The starting design was a 125-residue nanobody set against a DUF4911 domain-containing protein from Desulfocapsaceae, with its CDR3 loop lying between a target strand and a helix.

Target sequence: MAVLKTQYLRISKDKFHYLKFILEGYDNLAILSSFDNNGVVVLRYPDGLSRELFELLESIAVDIGPGF

Starting nanobody: QVQLQESGGGLVQAGGSLRLSCAASGGSVSTYIMGWFRQAPGKEREFVAASEHGDLSPYYADSVRGRFTISRDNAKNTVYLEMNSLKPEDTAVYYCAASRIVFLILLNEDGYDFWGQGTQVTVSS

Computed backbone of the complex, before any changes:
């Protein structure tokens, strides 16, 4: 039985749907939920996939981050 | 690899102020998202503040917003946490952390790659 972990992160307010689309393309590596006015989103993912998730986040950070 | 060393912890009365420092070596603070976490006895390590890359505003946990200020001094390769209006609930070991995932603010410890040893802050009533 997989243990689910939760990662909170702040992204650009207009990138929620983009991130959701990317995650769906990675076989729903993480389930994206919750979005607030500060751009804080919630990712829920299997514990065994932490490395894959953070590698993906690193690769797209500039595209989804809250600003430059 | 960057190494982090916290200092400035201690005992302070409620309502007081304290400034924590996090000196970095082996890498530049300017290339990381720098954050502060804290851990009270028997609790999980929790997010306190992060200094965003570039001109972005820092981000704070709700419990410290308005009381704590994170800043960095790239010339000294050091990050600070200025803590004001301290409460007994702020008692914890405070950790400095760095994440190589720049342009994102990660609010959990799992996103941070490098950690200091921690400095104890004790707020007495």

Numbering is sequential along each chain and follows no antibody scheme. Structures and outcomes alike came from a model's predictions of the interface, and nothing was measured in a lab.

In CDR3, Ile105 and Leu107 made backbone hydrogen bonds with target Arg10 and Tyr8, as neighbouring strands do, and Asn108 bonded to target Thr6, Gln7 and Tyr8. Binder Leu104 sat among target Leu9, Leu57, Ala61 and Ile64, while binder Arg100, Ile101 and Phe103 lay along the helix. From CDR2, Leu56 rested on target Pro66 and Gly67, and Tyr59 on target Arg10 and Val40.

## Round 1: positions 56 and 101

Editing the binder's Leu56 to His and Ile101 to Met was predicted to make little difference to binding. His56 gave up most of the leucine's contact with the target's tail, while Met101 kept target Glu58 and also reached Leu57. Binder Tyr59 gained a hydrogen bond to target Asp36. The gains and losses may have cancelled, and the starting design remained the parent sequence.

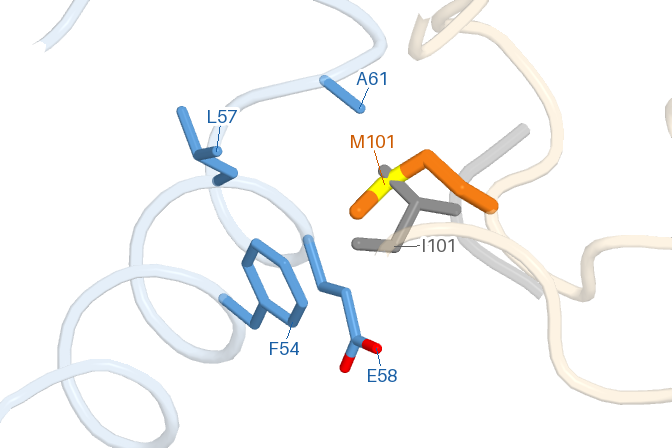
Ile101 to Met, with the old side chain in gray, the new one in orange, and target Phe54, Leu57, Glu58 and Ala61 in blue. Only one of the repeated predictions is pictured each time, with dashes for its possible hydrogen bonds; the text follows the consensus of the predictions, so the two can differ.

## Round 2: positions 56, 108 and 111

The variant with Leu56 to Tyr, Asn108 to Ser and Gly111 to Arg was, by the model's reckoning, a far weaker binder than the parent sequence and was dropped. It could not be placed reliably. Serine may have been too short to keep the asparagine's bonds to the target strand, or either larger residue may have crowded the interface.

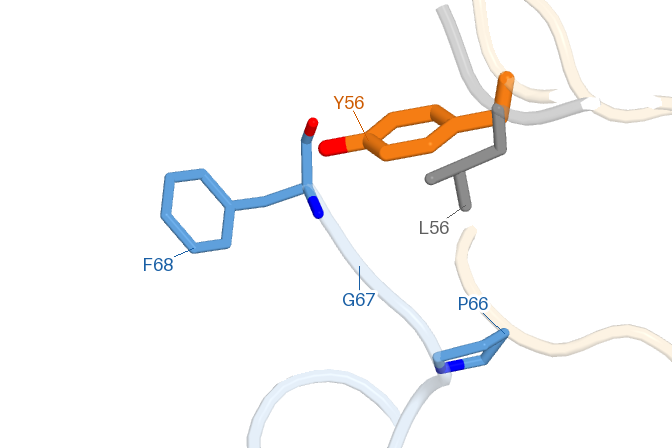
Leu56 to Tyr, overlaid on the earlier design's pose beside target Pro66, Gly67 and Phe68.

## Round 3: positions 56 and 110

Leu56 to His with Asp110 to Arg left the predicted hold on the target tighter, and both edits entered the parent sequence. Asp110 had formed a salt bridge with target Lys5. Arg110 instead paired with target Asp47 and hydrogen-bonded to Ser50, while still lying against Phe54. His56 had no consistent partner, so the long, positive arginine was the likelier contributor, although neither edit was tried alone.

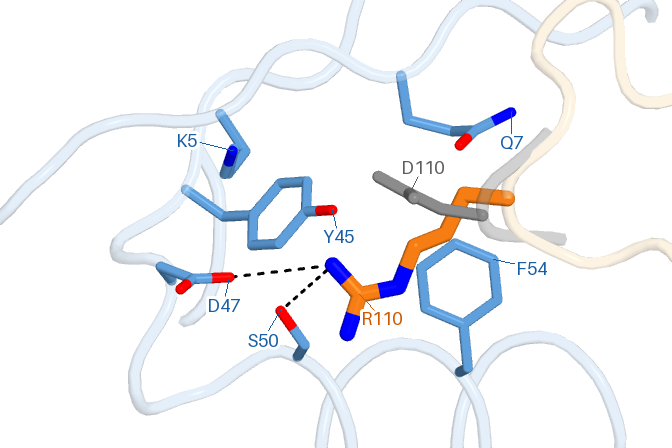
Asp110 to Arg among target Lys5, Asp47, Ser50 and Phe54.

## Round 4: position 104

The Leu104 to Val variant was predicted to bind more tightly than the parent sequence and replaced it. Valine touched the same target residues, Leu9, Ala61 and Ile64, while binder Ile105 gained contact with target Arg10 and binder Leu106 with target Gln7. A smaller, beta-branched side chain suits an extended backbone and may have let the loop settle closer to the strand.

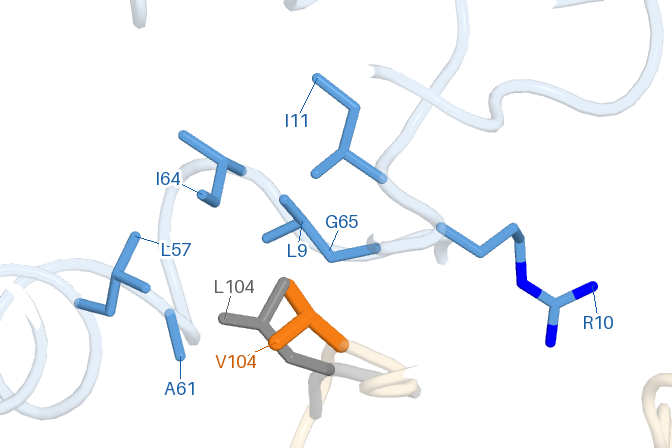
Leu104 to Val with target Leu9, Ala61 and Ile64.

## Round 5: position 106

Adding Leu106 to Asn was expected to make binding far weaker, so the leucine stayed. It had rested against target Gln7 and Leu9, and the variant gave no dependable complex. In this version of the loop, a polar amide apparently could not replace that nonpolar contact.

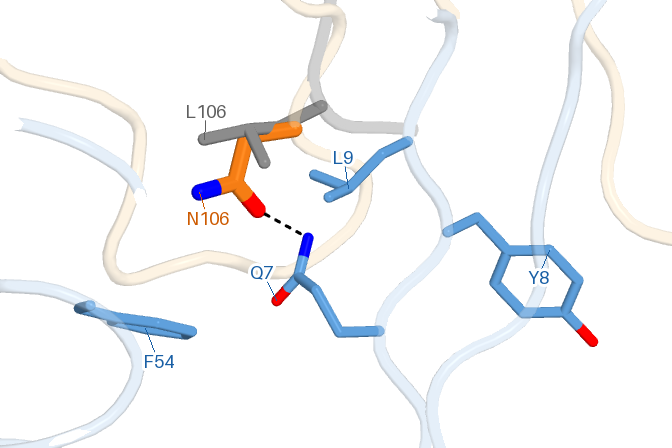
Leu106 to Asn near target Gln7, Tyr8, Leu9 and Phe54.

## Round 6: positions 55 and 101

With Asp55 to Glu and Ile101 to Arg, the model judged the nanobody a much weaker binder, and neither edit was kept. Asp55 had only grazed target Phe68, whereas Ile101 had lain against target Phe54 and Glu58. Arginine could in principle pair with that glutamate, but losing hydrophobic packing may have mattered more. The variant's placement was too uncertain to tell.

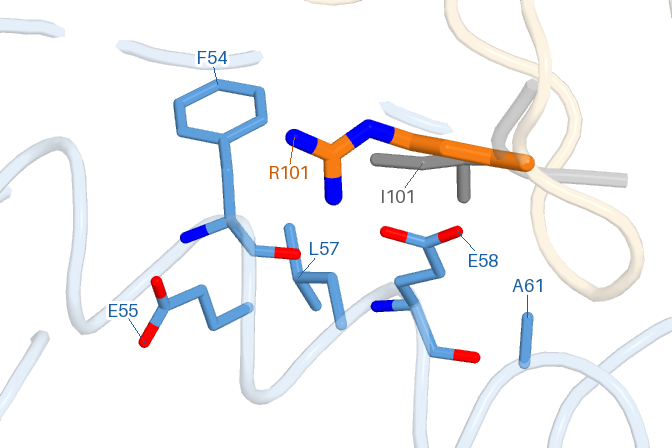
Ile101 to Arg, laid onto the earlier pose by target Phe54, Glu55, Leu57 and Glu58.

## Round 7: positions 102 and 106

Val102 to Pro with Leu106 to Asn left the modelled hold far looser, and the parent sequence stood. Val102 had made only glancing contact with target Ala61, and no clear binding arrangement emerged for the variant. The proline did not rescue the asparagine, which had been enough to cause a large loss in round 5.

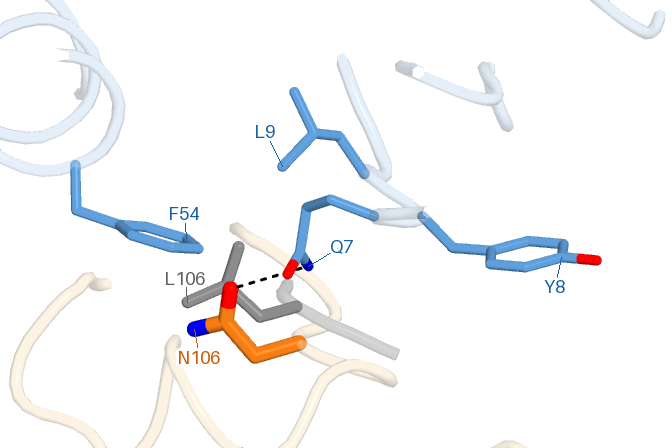
Leu106 to Asn beside target Gln7, Leu9 and Phe54.

## Round 8: position 59

The Tyr59 to Leu variant was computed to bind much less tightly and was set aside. The tyrosine had covered target Arg10 and Val40, and without it the model could not settle on a complex. At this stage the interface may have depended on that broad support from CDR2.

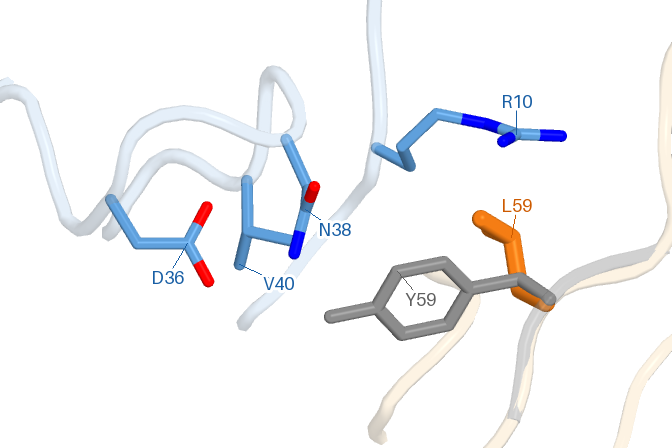
Tyr59 to Leu, superimposed on the earlier pose with target Arg10, Asp36, Asn38 and Val40.

## Round 9: positions 59, 103 and 106

Combining Tyr59 to Leu, Phe103 to Lys and Leu106 to Asn was predicted to weaken binding greatly, and the parent sequence was unchanged. Phe103 had contacted target Ala61, Val62 and Phe68, but the new contacts could not be assigned. Since the other two edits had each been damaging alone, the result said little about lysine.

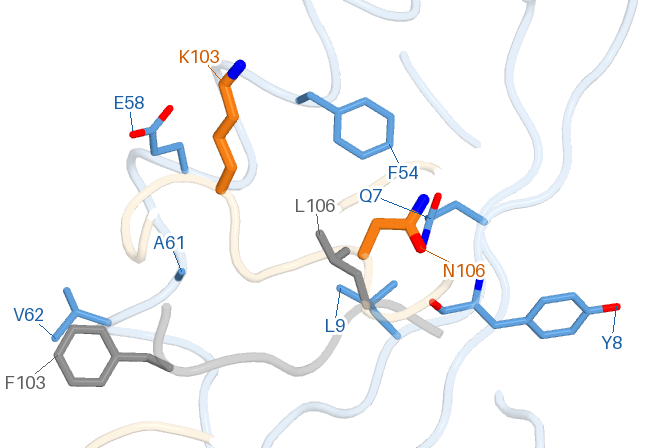
Phe103 to Lys and Leu106 to Asn, overlaid on the earlier pose near target Gln7, Leu9, Ala61 and Val62.

## Round 10: position 103

By the model's reckoning, the Phe103 to Trp variant was about as good a binder as the parent sequence, which was retained. Tryptophan kept target Ala61 and Val62 but lost Phe68. The site seemed to have room for a larger ring without rewarding it.

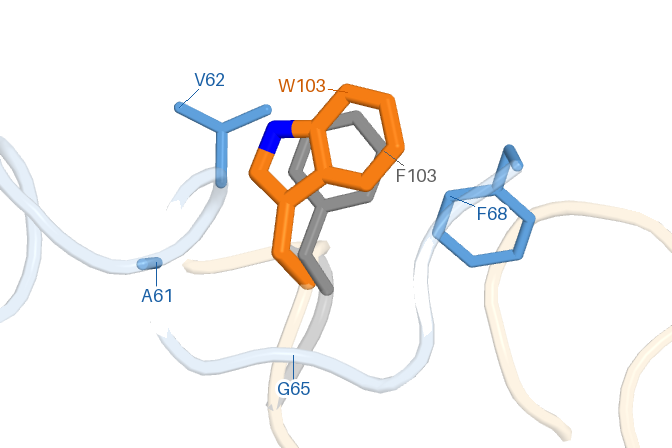
Phe103 to Trp with target Ala61, Val62, Gly65 and Phe68.

## Round 11: positions 59, 104 and 106

Tyr59 to Phe, Val104 to Leu and Leu106 to Ser together left the computed grip much looser and were discarded. No trustworthy structure resulted. The set undid the valine of round 4, removed the hydroxyl from the ring beside target Arg10, and put a small polar residue where leucine had met target Gln7 and Leu9. Any of these could have contributed.

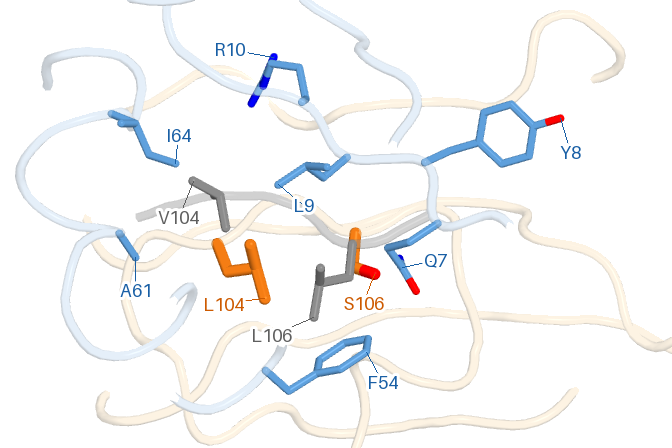
Val104 to Leu and Leu106 to Ser, placed on the earlier pose among target Gln7, Leu9, Ala61 and Ile64.

## Round 12: positions 101, 102 and 103

The variant carrying Ile101 to Met, Val102 to Pro and Phe103 to Lys was predicted to bind more tightly and became the parent sequence. Met101 kept target Glu58 and exchanged Phe54 for Leu57 and Ala61. Pro102 sat against target Ala61 and Val62, where valine had hardly reached the helix. Lys103 lay along target Val62 and Gly65 and hydrogen-bonded to the backbone of Pro66, which a phenyl ring cannot do.

Elsewhere, binder Ser57 gained a hydrogen bond to target Arg10 and binder Val104 reached target Ile11, while binder Leu106 eased away from target Gln7 and Leu9. Proline's rigidity may have helped reseat the loop, but the gain belonged to the three edits as a set.

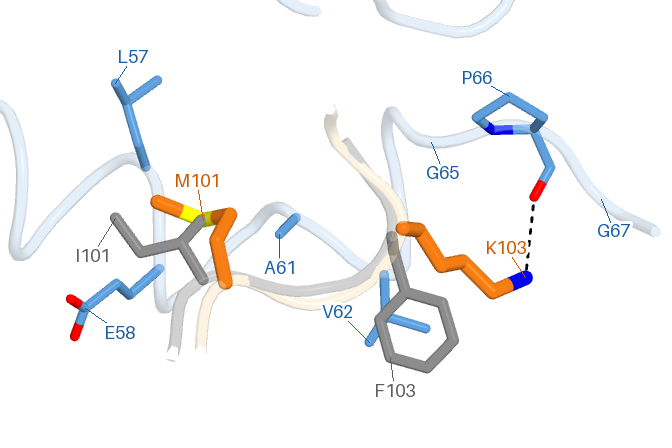
Phe103 to Lys and Ile101 to Met alongside target Leu57, Glu58, Ala61, Val62 and Pro66.

## Round 13: positions 105 and 107

Introducing Ile105 to His and Leu107 to Met was expected to make binding far weaker, and neither was carried forward. The original residues had paired with the backbone of target Arg10 and Tyr8, with Leu107 also touching target Val40. The variant had no convincing placement. Although backbone bonds do not directly involve side chains, the branched hydrophobic residues may have held this segment in position to make them.

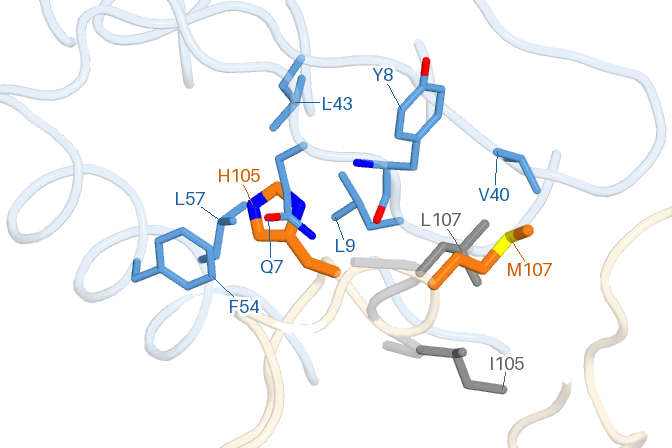
Ile105 to His and Leu107 to Met, overlaid on the earlier pose with target Tyr8, Leu9, Val40 and Phe54.

## Round 14: positions 56, 103 and 104

The model rated the variant with His56 to Leu, Lys103 to Phe and Val104 to Phe a far weaker binder, and it was dropped. His56 had by now come to rest on target Phe68, Lys103 had bonded to target Pro66, and Val104 had nestled among target Leu9, Ile11, Ala61 and Ile64. A phenyl ring plausibly overfilled the valine's site, but with two accompanying reversions and no reliable structure, this remained an inference.

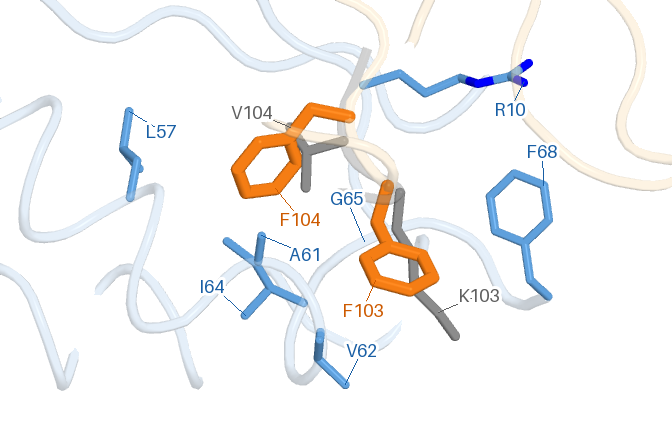
Val104 to Phe and Lys103 to Phe near target Leu57, Ala61, Val62, Ile64 and Phe68.

## Round 15: positions 103 and 110

Lys103 to Phe with Arg110 to Asp left the predicted hold looser, so the parent sequence kept both basic residues. Phe103 regained target Ala61 and Phe68 but lost the bond to Pro66. Asp110 returned to target Lys5, giving up the arginine's contacts with target Tyr45, Asp47, Ser50 and Phe54. Binder Met101 and Pro102 also lost some contact with the helix. The cost could not be divided between the two edits.

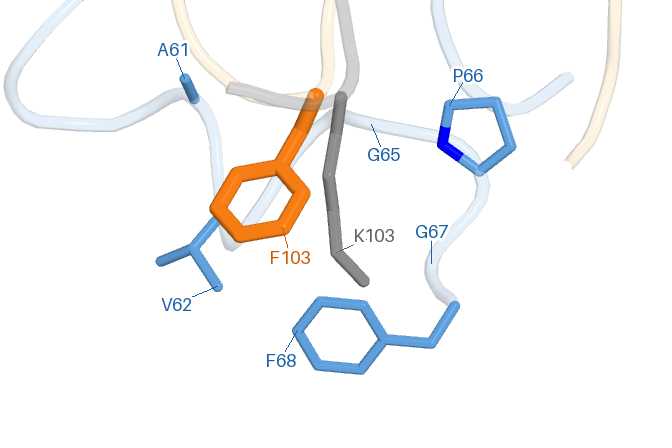
Lys103 to Phe beside target Ala61, Val62, Pro66 and Phe68.

## Round 16: positions 59, 106 and 113

The variant with Tyr59 to Leu, Leu106 to Asn and Asp113 to Ala was computed to bind more tightly and became the parent sequence. Leu59 kept target Arg10 and Asn38 but lost Val40. Leu106 had been only skimming the target, whereas Asn106 hydrogen-bonded to target Gln7 and touched Leu9. Binder Arg110 gained a backbone hydrogen bond to target Gln7 and lost its salt bridge, while binder Asn108 lost its bond to that glutamine and binder Val104 left target Ile11.

The edits at 59 and 106 had fared badly before, even alongside Lys103 in round 9. This variant differed from that one only by Met101, Pro102 and Ala113, so the reseated loop may have freed position 106 for a polar role. Position 113 had no steady target partner before or after, and the contacts did not explain any effect it had.

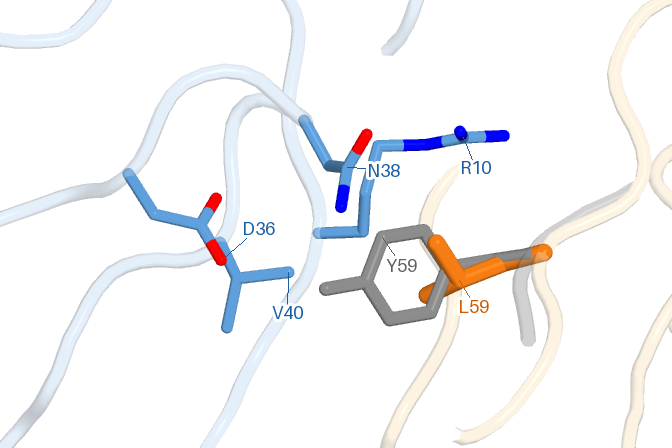
Tyr59 to Leu with target Arg10, Asp36, Asn38 and Val40.

## Round 17: positions 59, 106 and 110

Adding Leu59 to Phe, Asn106 to Tyr and Arg110 to Glu was predicted to make binding much weaker, and the set was rejected. Phe59 recovered target Val40, Tyr106 spread over target Gln7, Leu9, Phe54 and Leu57, and Glu110 paired with target Lys5. However, positions 106 and 110 lost their hydrogen bonds to target Gln7, though binder Asn108 regained its own, and binder Pro102 came off target Ala61 and Val62. The added bulk or the reversed charge may have shifted the loop on the helix.

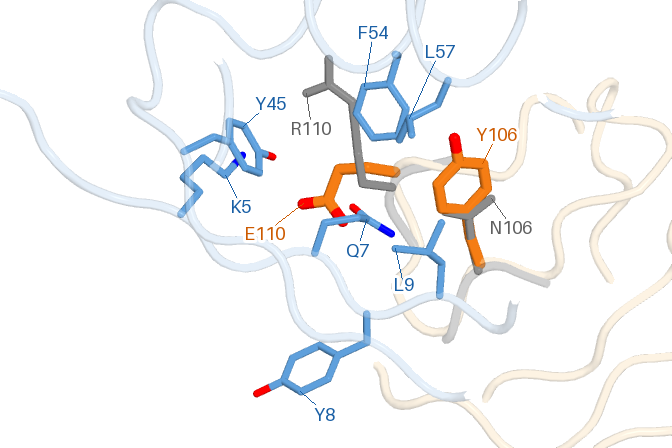
Asn106 to Tyr and Arg110 to Glu among target Lys5, Gln7, Leu9, Phe54 and Leu57.

## Round 18: position 58

In the model's estimate, the Pro58 to Asn variant bound about as well as the parent sequence, which stayed in place. Proline had only brushed target Arg10 and asparagine found no lasting partner, suggesting that this side chain contributed little.

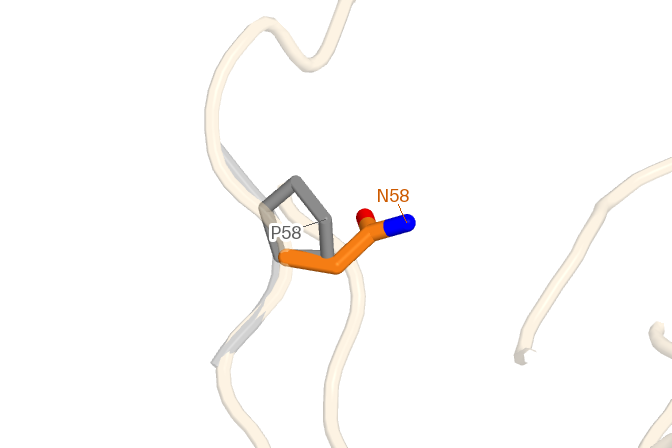
Pro58 to Asn, with no target residue near enough to be drawn.

## Round 19: position 52

Glu52 to Ile left the modelled hold far looser and was not kept. Glu52 had made only marginal contact with target Phe68, yet the variant could not be positioned with confidence. The contacts did not explain the loss, though the glutamate may have supported the nanobody's own loop structure.

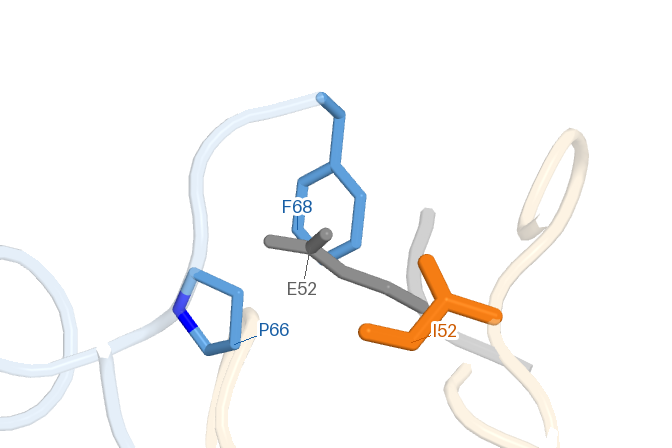
Glu52 to Ile near target Pro66 and Phe68.

## The resulting design

The best design overall came from round 16. It had a confidently modelled interface and was predicted to bind far better than the start, from which it differed by His56, Leu59, Met101, Pro102, Lys103, Val104, Asn106, Arg110 and Ala113.

Final sequence: QVQLQESGGGLVQAGGSLRLSCAASGGSVSTYIMGWFRQAPGKEREFVAASEHGDHSPLYADSVRGRFTISRDNAKNTVYLEMNSLKPEDTAVYYCAASRMPKVINLNERGYAFWGQGTQVTVSS

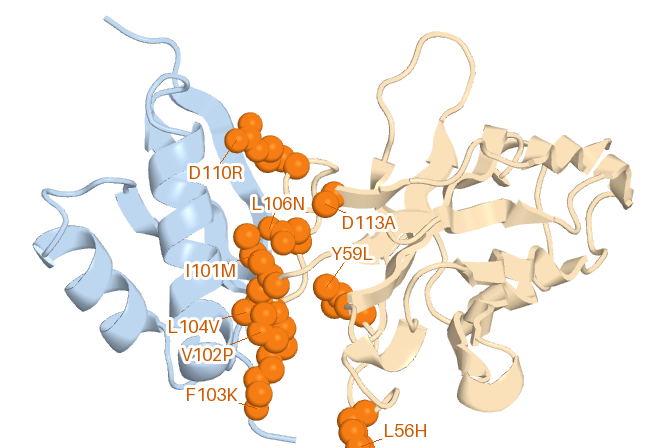
The whole final complex, with the target in pale blue, the binder in pale orange and the side chains that differ from the start as orange spheres.

The predictions favored a CDR3 that paired with the target strand while staying seated on the helix. On the strand side, this meant branched hydrophobic Ile105 and Leu107 opposite target Arg10 and Tyr8, with Asn108 bonding to the target backbone. Compact valine suited binder position 104, among target Leu9, Ala61 and Ile64. Flexible Met101, rigid Pro102 and long, charged Lys103 were favored as a group along the target surface from Phe54 to Pro66. Variants with arginine at binder position 110 did better than those with an acid, although that edit never came alone. CDR2 added support at target Arg10 and Phe68.

The predictions argued against replacing binder Glu52 with isoleucine, and against combinations that altered the strand-pairing residues, put arginine at 101 or placed aromatic bulk at 104 or 106. Binder positions 59 and 106 depended on their surroundings. Tyrosine and leucine were favored with the earlier loop, and leucine and asparagine only in company with the remodelled positions 101 to 103 and Ala113, so those edits are best carried into a new design together.